The target is citrate lyase acyl carrier protein from Bacillota: MEIKKAAVAGTMESSDVYVEIKPASDIAVQIESVVAQQFGEEIERVVRQVLEENGVKGAHVSLNDKGAVECVIRARVETAIRRGEGERDQ

The starting binder is a nanobody: EVQLVESGGGLVQPGGSLRLSCAASGFTISTYAMAWYRQAPGKGRELVAGIFRLGATDYADSVKGRFTISRDNAKNTLYLQMNSLRPEDTAVYYCAADKYYYVFDEDYFDYWGQGTLVTVSS

The site spans target strand residues A7, V8, Y18, E20 to K22 and S62 to N64, loop residues K5, A6 and M12, and helix residue R83. The nanobody meets it with its CDR2 and CDR3 loops. Numbering runs sequentially along each chain, not by an antibody scheme.

All structures and binding effects here are computed rather than measured, so they may be mistaken. Each round makes one substitution in the best binder so far, called the reference.

## Round 1: Y108K

Is Y108K worth pursuing? Yes, it is predicted to bind better and becomes the reference. Neither tyrosine nor lysine at this CDR3 position keeps steady contact with the target, so direct contacts do not explain the gain.

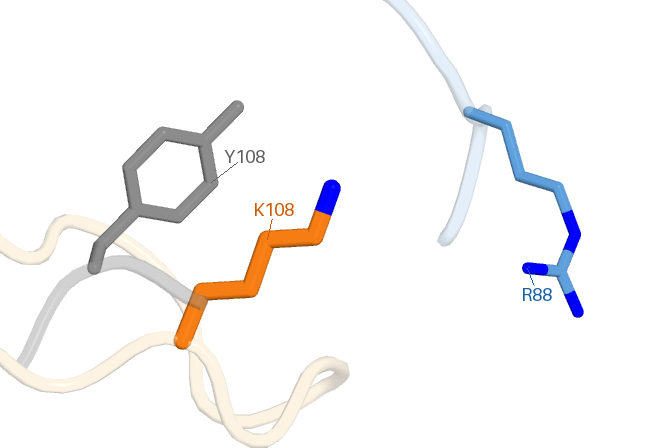
Y108K is shown with the old side chain in gray, the new one in orange and target R88 in blue. The close-ups each come from a single predicted structure, whose polar contacts are dashed; the discussion ignores those that don't recur across predictions.

## Round 2: F52I

Is F52I a useful change? Probably not, as binding is predicted to fall sharply. In CDR2, F52 rests against target A6, A7, V8 and E20, while the isoleucine variant cannot be placed reliably. A smaller, branched side chain probably cannot cover this patch as the flat ring does, and F52 stays.

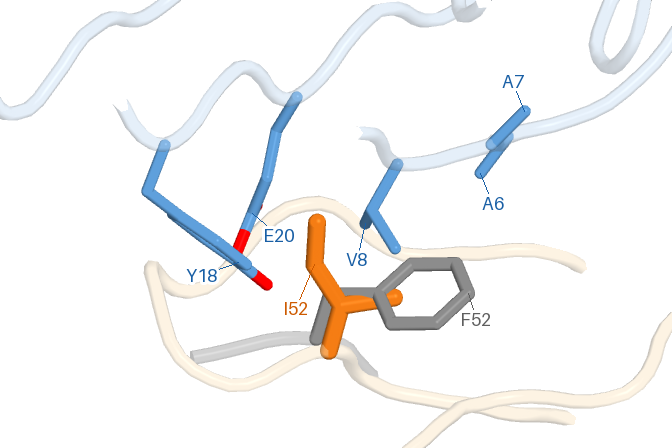
F52I is overlaid on the reference pose, with target A6, A7, V8, Y18 and E20.

## Round 3: Y102D

What does Y102D do to complex formation? It is predicted to disfavour it strongly, so Y102 remains. This CDR3 tyrosine lies against target V8 and R83 and forms a backbone-to-backbone hydrogen bond with V8. Aspartate only grazes V8, and contacts also vanish between binder D58 and target A6, and between binder V103 and target K5 and R83. The short, charged side chain seems unable to seat the loop.

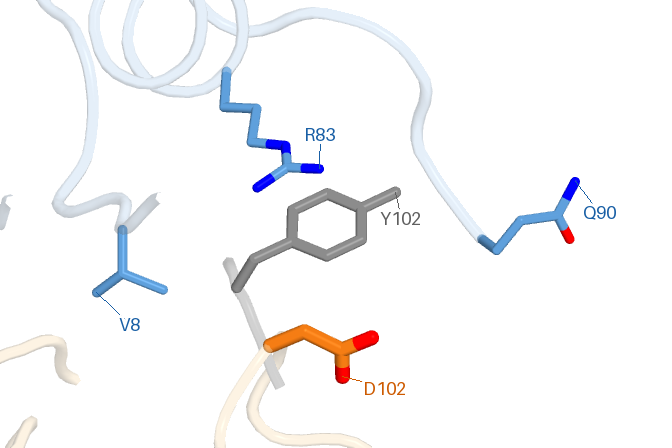
Y102D is shown with target V8, R83 and Q90.

## Round 4: V103T

Does V103T enhance affinity, reduce it or leave it alone? It is predicted to be about neutral and is not kept. In CDR3, V103 touches target K5, A7 and R83. Threonine, similar in shape but polar, retains only A7, while binder D105 gains contact with target K5, perhaps offsetting the loss.

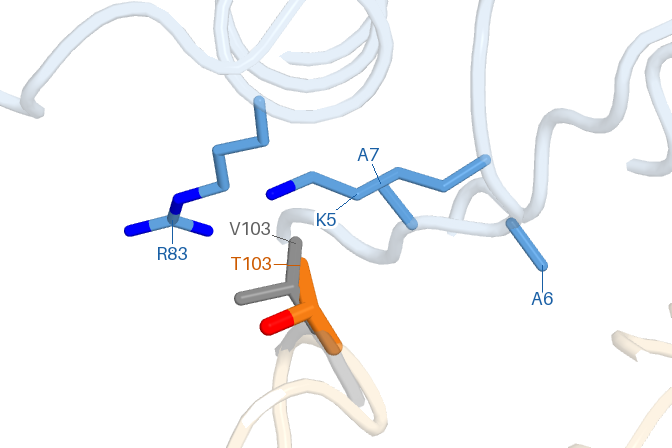
V103T is shown with target K5, A6, A7 and R83.

## Round 5: D58W

Would D58W be a step backward? Yes, modelled binding worsens greatly, and the reference stands. D58 in CDR2 sits against target K5 and A6, whereas tryptophan leaves no dependable binding pose. A small acid plausibly suits the space beside a lysine better than a bulky, neutral ring system.

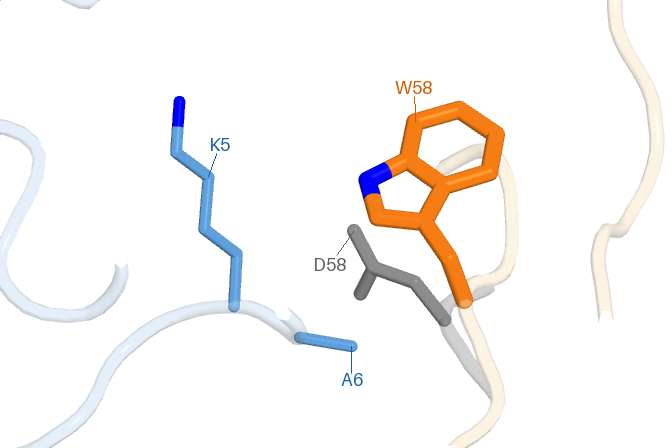
D58W is shown with target K5 and A6.

## Round 6: Y101G

Where does Y101G rank against the reference? Above it in predicted binding, so it is carried forward with Y108K. Both residues at this CDR3 position merely brush target V8, and binder V103 loses its contact with target R83. Glycine may let the loop settle more comfortably, but the contacts do not account for the improvement.

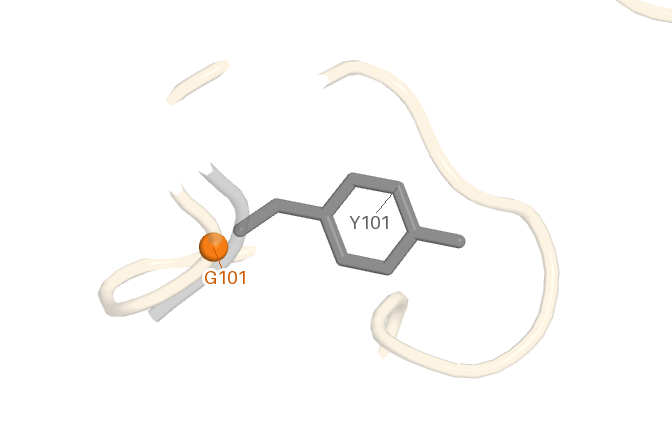
Y101G is shown with no target residue near enough to draw.

## Round 7: L54W

Does L54W merit pursuing? No, it is predicted to bind far worse and is dropped. L54 in CDR2 nestles among target M12, Y18, E20, S62, L63 and N64, with a backbone hydrogen bond to E20. Tryptophan keeps only M12 and Y18, and the pose shifts, suggesting that it is too large to fit.

Binder F52 also loses target E20, and binder R53 loses target M12 and Y18. A new salt bridge from binder D105 to target K5 and renewed contact between binder V103 and target R83 do not compensate.

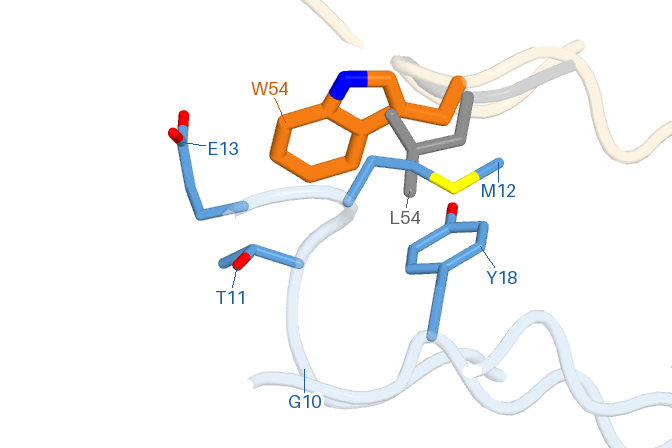
L54W is shown with the old binder overlaid on the new pose, beside target G10, T11, M12, E13 and Y18.

## Round 8: F52Y

Is F52Y worth making? Probably not, since a large drop in binding is expected, and phenylalanine stays. Tyrosine still meets target A6, V8 and E20 but loses A7. Binder D58 also parts from target K5 and A6, and binder Y102 loses its backbone hydrogen bond with target V8. The added hydroxyl appears to disturb the fit of both loops.

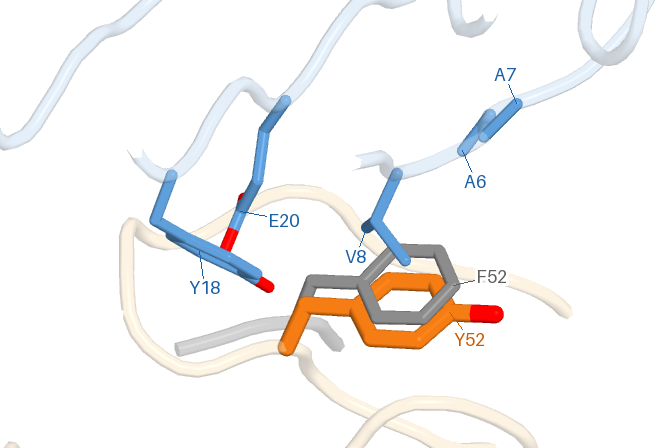
F52Y is shown with target A6, A7, V8, Y18 and E20.

## Round 9: R53N

How does R53N affect complex formation? The complex is predicted to be less favoured, so R53 is retained. This CDR2 arginine leans on target M12 and Y18, and its backbone hydrogen-bonds to E20. Asparagine preserves that bond and the Y18 contact but misses M12, probably because it is too short.

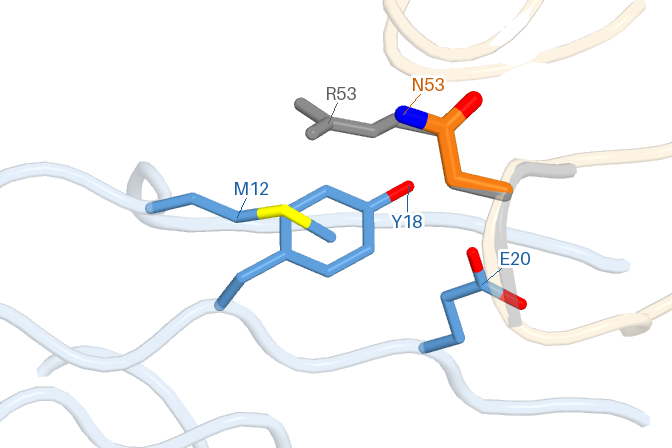
R53N is shown with target M12, Y18 and E20.

## Round 10: V103T

With G101 in place, is V103T enhancing, reducing or neutral? It is again roughly neutral in computed affinity, and valine stays. Here valine touches only target A7, while threonine reaches K5 as well. Together with round 4, this suggests that these shifting contacts matter little.

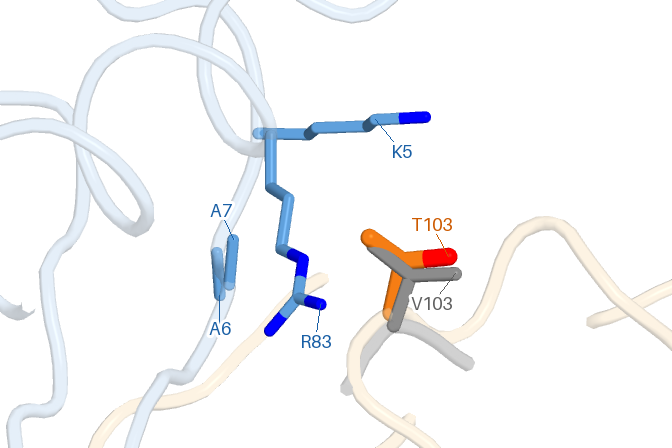
V103T is shown beside target K5, A6, A7 and R83.

## Round 11: F52M

Would F52M set the binder back? Yes, predicted binding is far weaker, and the reference is unchanged. The fit of F52 against target A6, A7, V8 and E20 gives way to an uncertain pose. Methionine is hydrophobic but flexible, so this patch seems to need the shape of phenylalanine as well as its nonpolar surface.

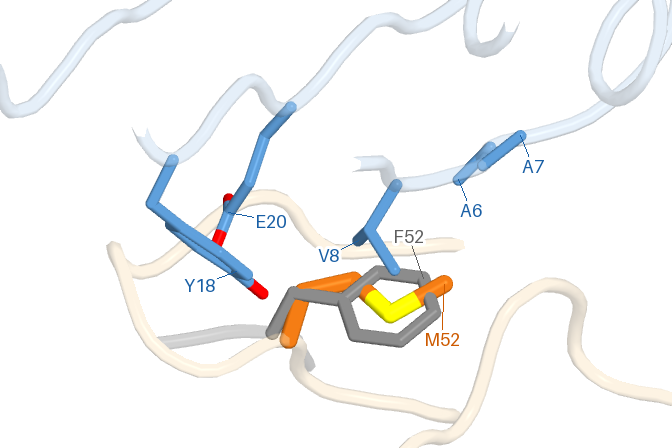
F52M is shown with target A6, A7, V8, Y18 and E20.

## Round 12: D58W

How does D58W rank now that the reference carries G101? Far below it in predicted binding, so aspartate remains. D58 still lies against target K5 and A6, and the tryptophan variant again finds no reliable pose. Added bulk, lost charge or both could be responsible.

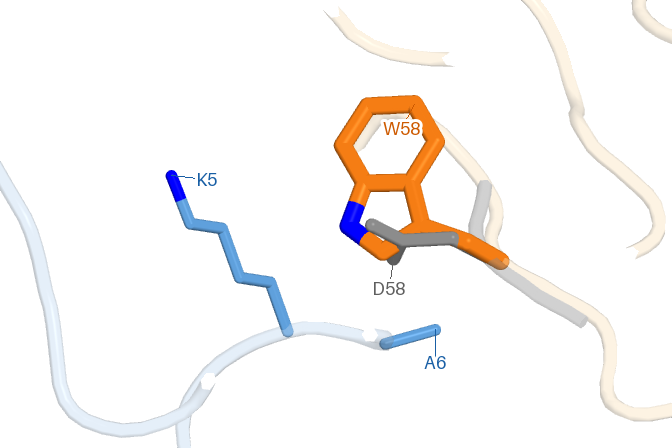
D58W is overlaid on the reference pose, with target K5 and A6.

## Round 13: Y102I

Is Y102I worth following up? No, it is modelled as binding much worse and is set aside. Isoleucine keeps the contact with target R83 but loses both the packing and the backbone hydrogen bond with V8. As aspartate also loses that bond, the tyrosine side chain probably helps hold the backbone against the target strand.

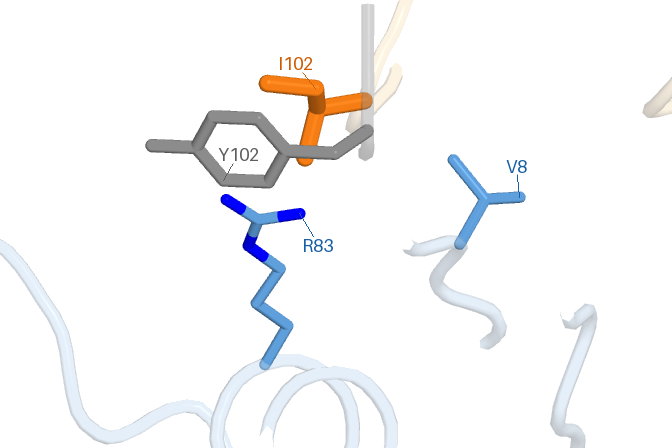
Y102I is shown with target V8 and R83.

## Round 14: D98M

Is D98M a worthwhile change? Probably, yes. A gain in binding is predicted, and it joins Y108K and Y101G in the reference. Neither residue at this CDR3 position has a lasting contact with the target. Replacing a charge with a nonpolar side chain might support the loop's shape, though the contacts offer no explanation.

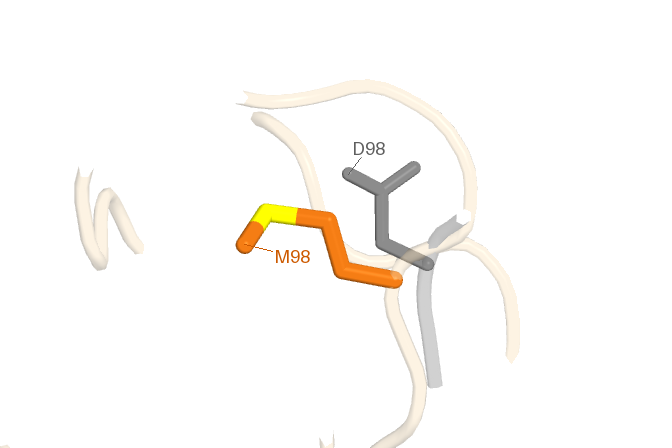
D98M is shown with no target residue near enough to draw.

## Round 15: I29F

What effect does I29F have on complex formation? It is predicted to leave it about the same and is not adopted. Neither isoleucine nor phenylalanine at this CDR1 position steadily engages the target, which may be why the exchange matters little.

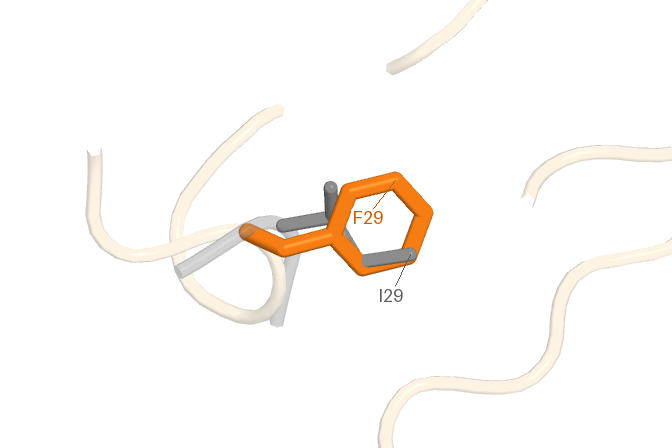
I29F is shown with no target residue close enough to include.

## Round 16: G101D

Does G101D raise affinity, lower it or make no difference? It is predicted to lower it greatly, so glycine stays. Both residues only skim target V8, although binder D58 loses contact with target A6. That small change hardly explains so large a drop. Since glycine outranks both tyrosine and aspartate, the loop may need its small size or backbone freedom.

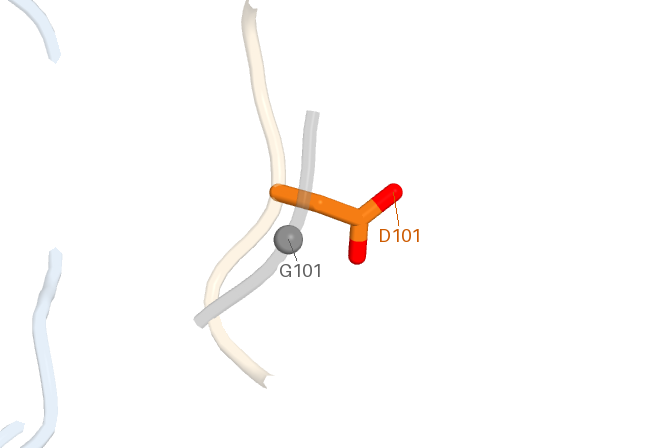
G101D is shown with no target residue near enough to draw.

## The resulting design

The best design overall carries D98M, Y101G and Y108K. Its modelled interface is confident, and its predicted binding is far better than that of the start.

Its sequence is: EVQLVESGGGLVQPGGSLRLSCAASGFTISTYAMAWYRQAPGKGRELVAGIFRLGATDYADSVKGRFTISRDNAKNTLYLQMNSLRPEDTAVYYCAAMKYGYVFDEDKFDYWGQGTLVTVSS

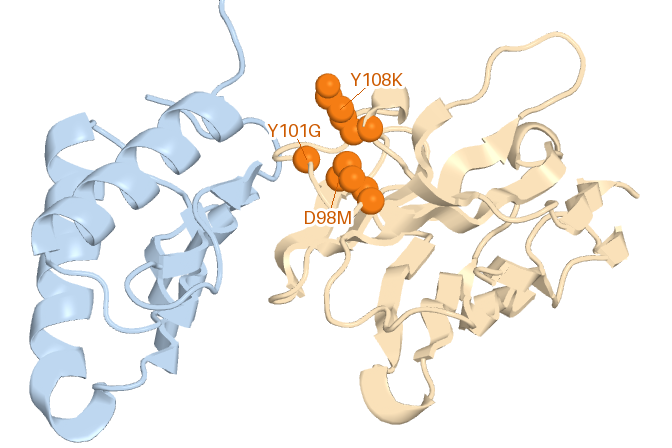
The whole final complex is shown with the target in pale blue, the binder in pale orange and side chains that differ from the start as orange spheres.

## What this target wants

The predictions favour an interface carried by binder CDR2 and Y102. In CDR2, they prefer phenylalanine at 52 against target A6 to V8, a long arginine at 53 reaching target M12 and Y18, leucine at 54 among the target's strand residues, and a small acid at 58 beside target K5. The backbone of binder residues 53 to 56 hydrogen-bonds to target E20. In CDR3, tyrosine at 102 pairs its backbone with target V8 and rests against R83, while position 103 accepts valine or threonine.

Away from the main contacts, the predictions favour methionine at binder position 98, glycine at 101 and lysine at 108, for reasons that remain uncertain. They argue against tryptophan at 54 or 58, asparagine at 53, aspartate at 101, trading the ring at 102 for aspartate or isoleucine, and replacing F52 even with a close relative such as tyrosine.